Side-chain swaps in a nanobody against a Knr4/Smi1-like protein

The target was a bacterial Knr4/Smi1-like domain-containing protein, possibly just one domain of it.

Target sequence: METITQLLNEIEKSLQQLDHSCLVHLNPGISSQQIQELFEKIPLQPTQDLRALYTWRNGSEDSEGITLGELAFFPGFYLMSLEESIQTYLELRARNGWDKSWFPIFASGGGDFYAMNLTSEGQGQILGFYVFEEEAQVEYWSLKSMLATLKACYEQGIIFRNEQGYLDMDYRKHAEIAHDINPDLKIWLEFLKEI

Starting nanobody, numbered sequentially along the chain: QVQLQESGGGLVEAGGSLRLSCLGSGLTFEYNRLGWFRQAPGKEREFVASIDWNGYRKNYADSVKGRFTISRDNAKNTVYLQMSSLKPEDTAVYYCAGLDADLEVVWGQGTQVTVSS

A model of the two together, with the target as the first chain:
Amino acid sequence: METITQLLNEIEKSLQQLDHSCLVHLNPGISSQQIQELFEKIPLQPTQDLRALYTWRNGSEDSEGITLGELAFFPGFYLMSLEESIQTYLELRARNGWDKSWFPIFASGGGDFYAMNLTSEGQGQILGFYVFEEEAQVEYWSLKSMLATLKACYEQGIIFRNEQGYLDMDYRKHAEIAHDINPDLKIWLEFLKEI
Amino acid sequence: QVQLQESGGGLVEAGGSLRLSCLGSGLTFEYNRLGWFRQAPGKEREFVASIDWNGYRKNYADSVKGRFTISRDNAKNTVYLQMSSLKPEDTAVYYCAGLDADLEVVWGQGTQVTVSS
Repeated sequence: METITQLLNEIEKSLQQLDHSCLVHLNPGISSQQIQELFEKIPLQPTQDLRALYTWRNGSEDSEGITLGELAFFPGFYLMSLEESIQTYLELRARNGWDKSWFPIFASGGGDFYAMNLTSEGQGQILGFYVFEEEAQVEYWSLKSMLATLKACYEQGIIFRNEQGYLDMDYRKHAEIAHDINPDLKIWLEFLKEI
Repeated sequence: QVQLQESGGGLVEAGGSLRLSCLGSGLTFEYNRLGWFRQAPGKEREFVASIDWNGYRKNYADSVKGRFTISRDNAKNTVYLQMSSLKPEDTAVYYCAGLDADLEVVWGQGTQVTVSS
């Protein structure tokens, strides 16, 4: 089984092959001590998967003059810096509808998030939160299985750069890969039945 | 920041069609997930449809699946709701919605759709 770091390195190779600009915008990885200090600002603890992620790279900043298409780590979403994730958690938690165990790690810039469930049970499931949808759903069983899904989609050309230079993907083929790597999730079973 | 203006509402007979438009302006219109909601008299505002930034992920309320289609044209800063096979229970004020930079919902002023039997 590939590690989080191995999966991230393979995705990085795919982004390089696509000549995609998000790699230029990724902040350097941060130390385990820095990760712990940032998490002391909130009542959640980082998993080993999150530590591996932020040790690899500390996400990107949403800043003036840089588009989502330039920042995206996968179609529609960029990897948030740990500082942004912490601040966003505090803002979202203060508002109705955000579960206190959901830690956002990928953002669209327009209110959609992928978040890790950091309950004391330590499941580490990845939920998709989409503005205007009533219920967040588990889309990947773990960060590892999410990254394995993305890696497979990159390697098979399911994720590509469109004519505008943005990352895009064949959503049907992604659902097939997601179902294979993350079995028994309602969202993929329902999606595949409709096609 | 984000400003939304609906148009295209009106009176239509049951079984008919209408196309609603929502013209948006703002710093990140093309990154926003956008939605349509509706509110019938005496009822709470309810979700109708949503569309993501590139138009691939679309979601519909069960009551409108197969009859309504959401789409967007980012070059025109516009999102659409094509309504077909309209029923009297579709009568409502229809609102376009998005998020501003502070993650607060921005609503348009609404457009009335009235479906006569």

All structures and verdicts on binding here came from predictions of the interface, and none was checked by experiment.

Round 1 made two swaps in the starting nanobody, N32Y in the CDR1 loop and S50D in CDR2, and the model found the variant far less likely to bind. N32 had only grazed the target's G110, and S50 its E133. After the swaps, the binder could not be placed reliably. An aspartate beside E133 may have been repelled, or the tyrosine may have been too bulky, but neither was tested alone. The starting design remained the parent, the best design so far and the base for the next swap.

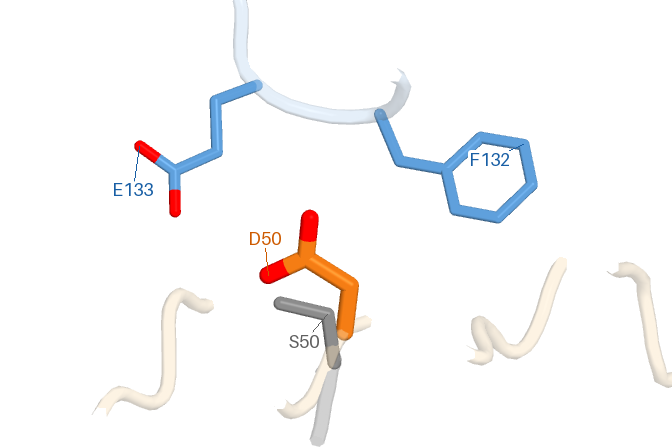
S50D beside target F132 and E133, with the old side chain in gray, the new one in orange and target residues in blue. Dashes in these pictures mark polar contacts in a single prediction; the text counts only contacts that most of the models share.

Round 2 combined A97L and G98P in CDR3, which made predicted binding far less likely. A97 had rested against the target's F132, with G98 at the edge of that contact, and the variant had no dependable pose. Leucine could have crowded the ring, or proline could have strained the backbone at the start of the loop. Both were dropped.

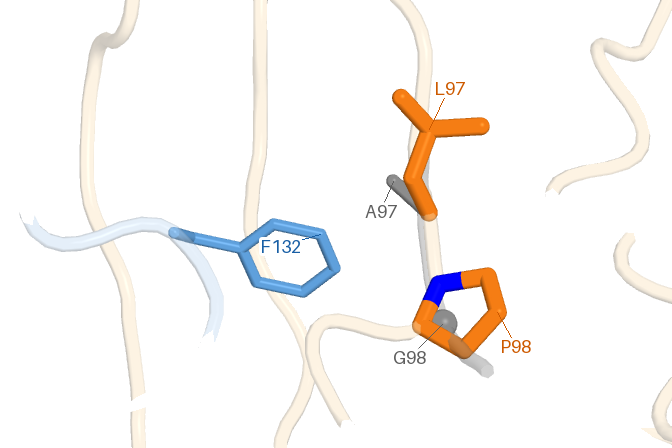
A97L and G98P near target F132, with the variant laid onto the parent's pose.

In round 3, N59R in CDR2 and G98S in CDR3 left the design about as likely to bind as the parent, by the model. Arginine lay against the target's E133 as asparagine had, forming no salt bridge despite the opposite charges. Serine, like glycine, only brushed target F132, and the binder's V105 lost its contact with that ring. The parent was kept.

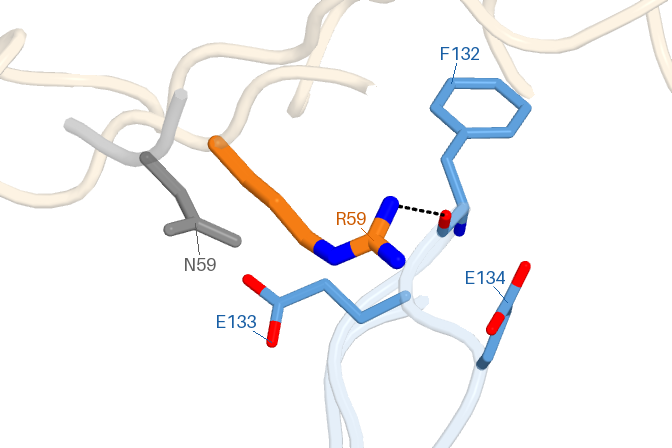
N59R with target F132, E133 and E134.

Round 4 tried N54S in CDR2, and the model rated it less likely to bind. Asparagine had hydrogen-bonded to the target's D168 and Y171, whereas serine merely leaned on Y171, probably because its shorter side chain could not reach as the amide did. Elsewhere, binder Y31 gained contact with target G76, but binder E30 lost its hydrogen bond to target Y166, and binder L103 and E104 let go of target R95. The swap was discarded.

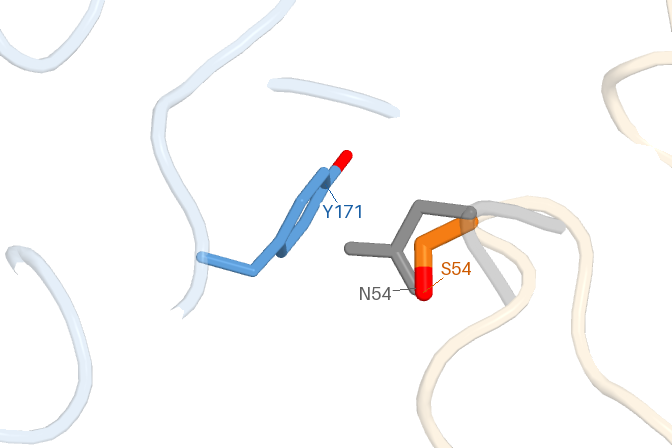
N54S beside target Y171, with the parent laid onto the variant's pose.

Round 5, A101S in CDR3, made no real difference to the predicted chance of binding. Neither alanine nor serine held a steady contact with the target, so the added hydroxyl apparently had nothing to engage. The parent stood.

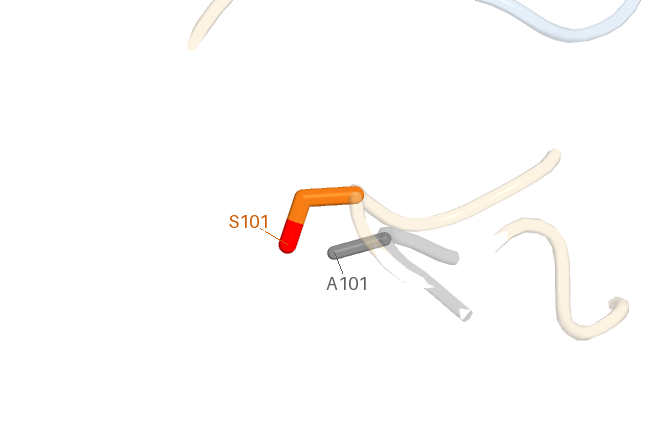
A101S, with no target residue near enough to be drawn.

Round 6 introduced R33K in CDR1, giving a design far less likely to bind, by the model. Arginine had formed a salt bridge with the target's D112 while lying against Y130 and V131. With lysine, no trustworthy pose emerged. Keeping the positive charge was not enough in this parent, which may have depended on arginine's reach or its broad guanidinium group. R33 stayed.

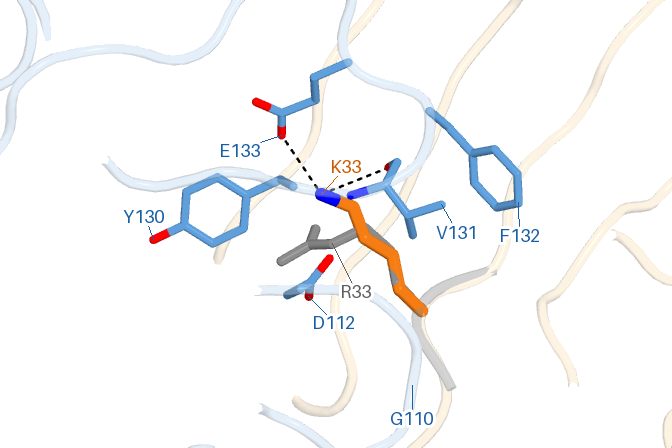
R33K among target G110, D112, Y130, V131, F132 and E133.

With G35L at the end of CDR1, round 7 made binding less likely in the prediction. Glycine had hardly reached the target's F132, and leucine packed against it. Binder N59 also gained a hydrogen bond to target E133, and binder L99 met target G110. However, binder A97 lost its own contact with F132, and L103 and E104 lost their links to target R95. Filling the space beside the ring seems to have displaced CDR3, and the swap was not kept.

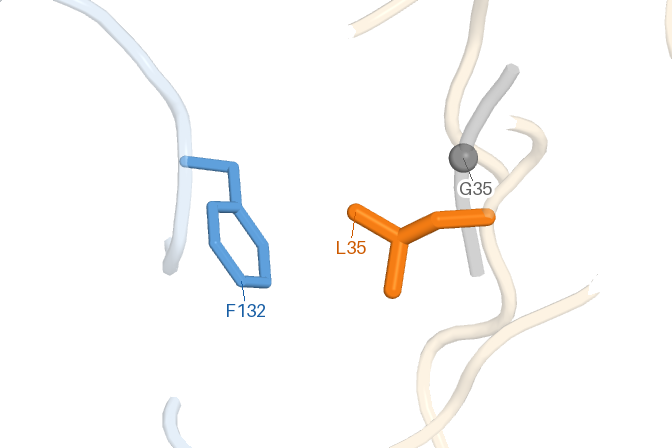
G35L next to target F132.

Round 8 tested Y31F in CDR1, and the model judged the variant more likely to bind. Tyrosine had lain on the target's T67 and L68, while phenylalanine settled against L68, G69 and Y166. Without the hydroxyl, the ring probably suited this largely nonpolar patch better. Contacts changed in CDR3 too: L99 reached target G110 and L103 met target L92 and F113, although V105 came off target F132. The Y31F design became the parent.

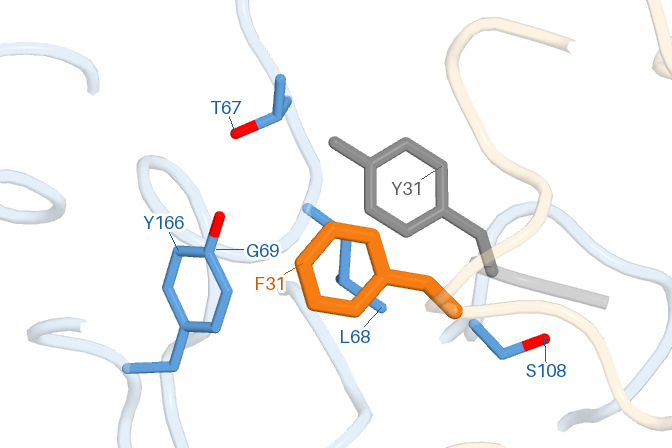
Y31F with target T67, L68, G69, S108 and Y166.

In round 9, G98E in CDR3 gave a binder more likely to bind than that parent, according to the model. Glutamate only skimmed the target's F132, just as glycine had, and the contact gained lay elsewhere, between binder F31 and target T67. The contacts did not readily explain the improvement, though replacing a flexible glycine might have steadied the loop in a way that serine had not. G98E was carried forward.

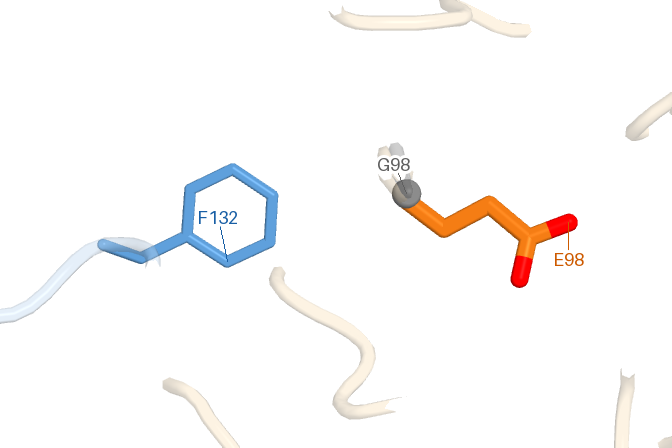
G98E near target F132.

Round 10 paired T28D in CDR1 with L99V in CDR3, and predicted binding became more likely. Leucine had touched the target's G110 and V131. The shorter, branched valine kept these and added G111 and F132. T28 had made no lasting contact, whereas D28 sat near the target's D62, a meeting of like charges that is normally unfavorable. A snugger fit by valine was thus a plausible explanation, but neither swap was isolated. Both joined Y31F and G98E in the new parent.

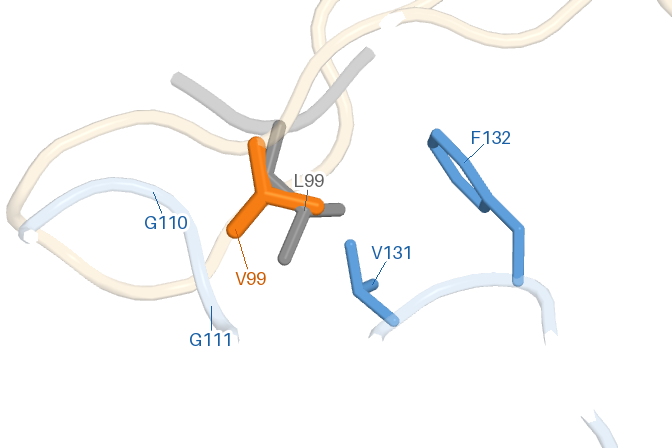
L99V with target G110, G111, V131 and F132.

Round 11 tried R33S in CDR1, and the modelled likelihood of binding was essentially unchanged. In this parent, arginine formed salt bridges with the target's D112 and E133 and lay along Y130, V131 and F132. Serine hydrogen-bonded to D112 and still touched F132. Binder V99 lost F132, but binder W53 gained target P75 and binder R57 gained a salt bridge to target E139. Those additions may have offset the losses. The parent was retained.

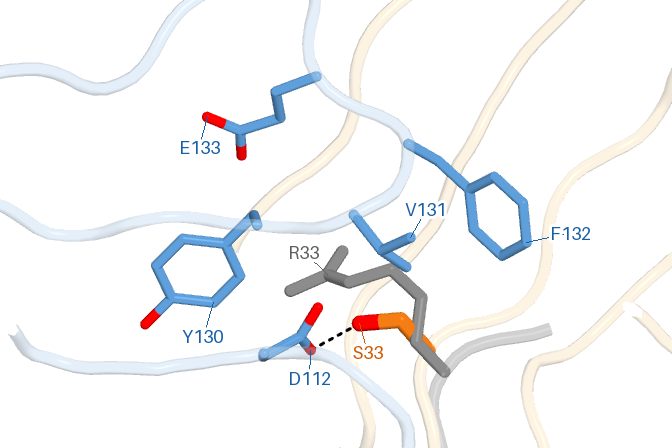
R33S with target D112, Y130, V131, F132 and E133.

Round 12 repeated R33S together with D102S in CDR3, and the model found the pair neither more nor less likely to bind. S33 held only a hydrogen bond to target D112, and position 102 was in marginal contact with target R95 as either aspartate or serine. Binder W53 and R57 made the same gains as in round 11, while F31 lost target T67 and V99 lost target F132. The charge on D102 appeared to contribute little. Neither swap was adopted.

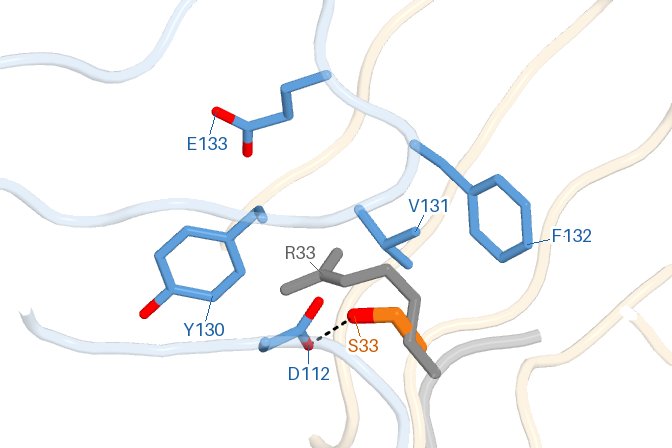
R33S in the round 12 variant, beside target D112 and Y130 through E133.

Round 13 applied N54S in CDR2 to the current parent, leaving it less likely to bind, by the model. Serine still touched the target's Y171, but the hydrogen bonds to D168 and Y171 disappeared, and a new contact between binder W53 and target P75 did not make up for them. Unlike in round 4, nothing was lost elsewhere, which pointed more directly to the amide's bonds as the cause. N54 was kept.

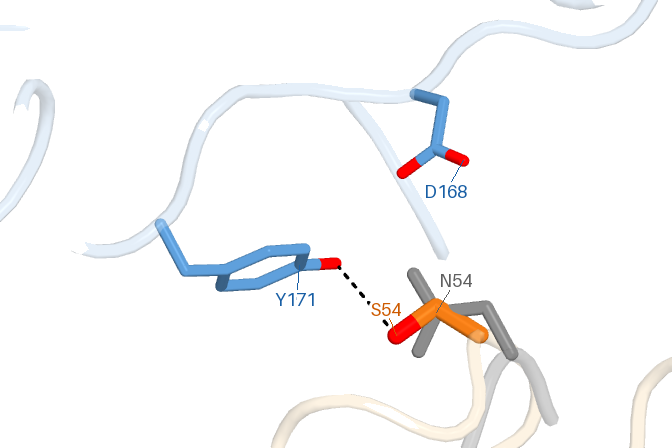
N54S with target D168 and Y171.

In round 14, R57W in CDR2 came out about as likely to bind as the parent in the prediction. Arginine had rested on the target's Y130 and formed a salt bridge with E133. Tryptophan instead lay against target Y171 and F191, while binder N54 lost its packing against Y171. A charged contact seems to have been traded for aromatic contacts of similar worth, and the parent did not change.

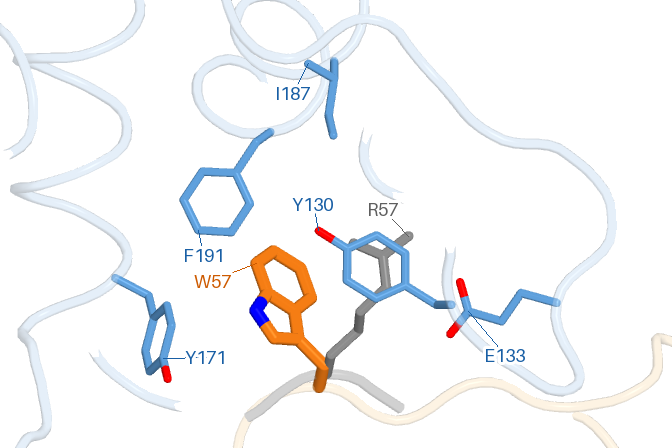
R57W with target Y130, E133, Y171, I187 and F191.

Round 15 combined N54S in CDR2 with A101S in CDR3, and the model considered the result less likely to bind. Position 54 again gave up its hydrogen bonds to the target's D168 and Y171, and binder W53 again picked up target P75. A101 had grazed target G109, and S101 grazed D62 as well. The outcome matched that of N54S alone, so that swap was the probable cause. Both were set aside.

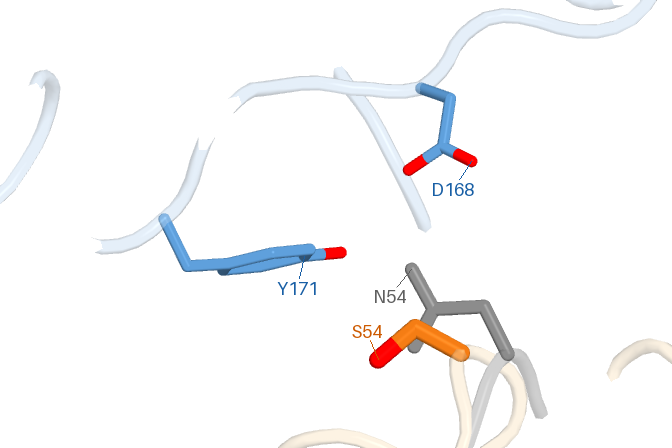
N54S in the round 15 variant, beside target D168 and Y171.

Round 16 made the CDR2 swap Y56L, and binding became far less likely, by the model. Tyrosine had spanned the target's Y171 and F191, whereas leucine reached only Y171. Binder V105 regained target F132 without rescuing the design. The drop was large for so modest a change in contacts, suggesting that this aromatic patch favored a long, flat ring over a branched aliphatic group. Y56 stayed.

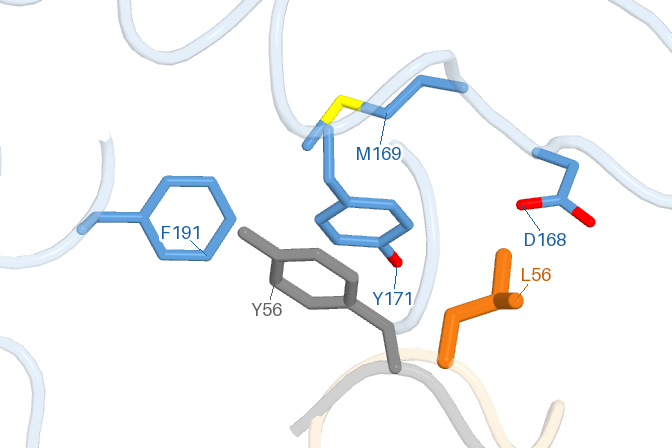
Y56L with target D168, M169, Y171 and F191.

Round 17 put R33K into CDR1 of the current parent, and the predicted chance of binding held level. Lysine preserved the salt bridges to the target's D112 and E133 and the packing against V131 and F132. It lost Y130 but added a hydrogen bond to the backbone of V131. The same swap had been very costly in round 6, so the swaps adopted in between had perhaps made the interface less reliant on arginine. The parent was unchanged.

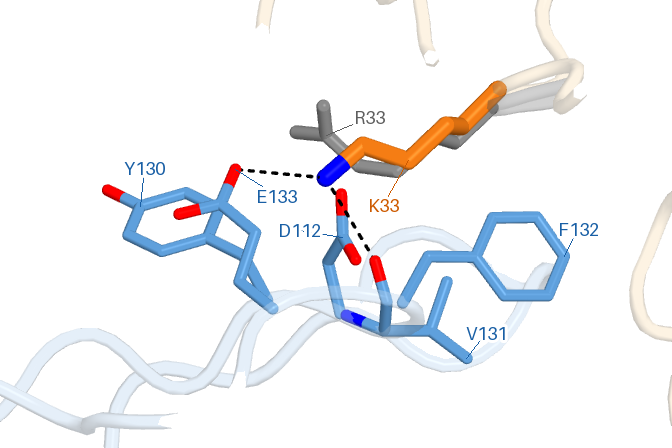
R33K with target D112, Y130, V131, F132 and E133.

Round 18 tested L103W in CDR3, which the model found less likely to bind. Leucine had nestled against the target's L92 and F113, with its backbone hydrogen-bonded to R95. Tryptophan kept that bond and the F113 contact, but left L92 and lay against R95 and G111. The bulky ring probably fitted this hydrophobic spot less well than leucine, and the swap was rejected.

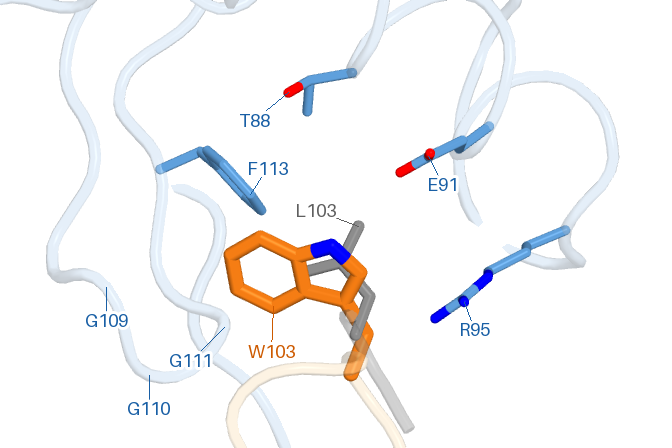
L103W with target T88, E91, R95, G109 through G111, and F113.

The best design overall was the parent formed in round 10, carrying T28D, Y31F, G98E and L99V. By the model, it was far more likely to bind than the starting nanobody, and its interface was predicted with confidence.

Final nanobody: QVQLQESGGGLVEAGGSLRLSCLGSGLDFEFNRLGWFRQAPGKEREFVASIDWNGYRKNYADSVKGRFTISRDNAKNTVYLQMSSLKPEDTAVYYCAEVDADLEVVWGQGTQVTVSS

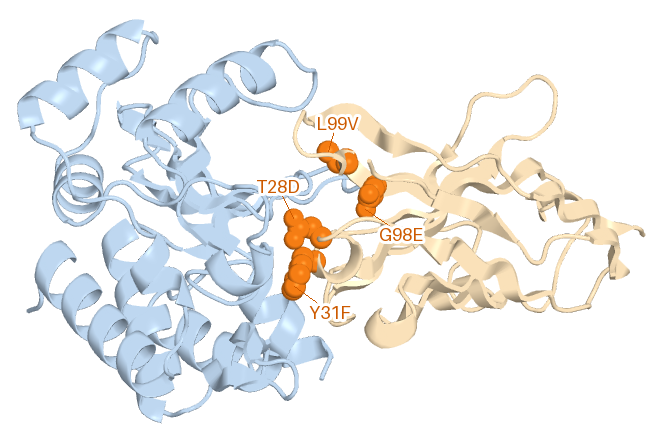
The whole final complex, with the target in pale blue, the binder in pale orange and the side chains that differ from the start as orange spheres.

Taken together, the predictions favored a close nonpolar fit around the target's F132, supplied by the binder's framework residues F37 and F47 along with S50, A97 and V99. They preferred phenylalanine to tyrosine at binder position 31, against target L68 and Y166, and leucine to tryptophan at 103, against target L92 and F113. Nearby, target R95 was held by the backbone of binder L103 and the acidic E104. Glutamate at 98 helped for unclear reasons, and valine at 99 was favored as part of a pair with D28.

In CDR2, the predictions favored an amide at 54 to hydrogen-bond with target D168 and Y171, and an aromatic ring at 56 to cover target Y171 and F191. Facing the acidic D112 and E133 of the target, arginine was the safest choice at binder position 33, although the improved parent tolerated lysine or serine. Binder positions 57, 59, 101 and 102 accepted the swaps tried without benefit. The changes to avoid, by the model, were shortening N54, removing the ring at 56, adding bulk at 35 or 103, and the pairs N32Y with S50D and A97L with G98P.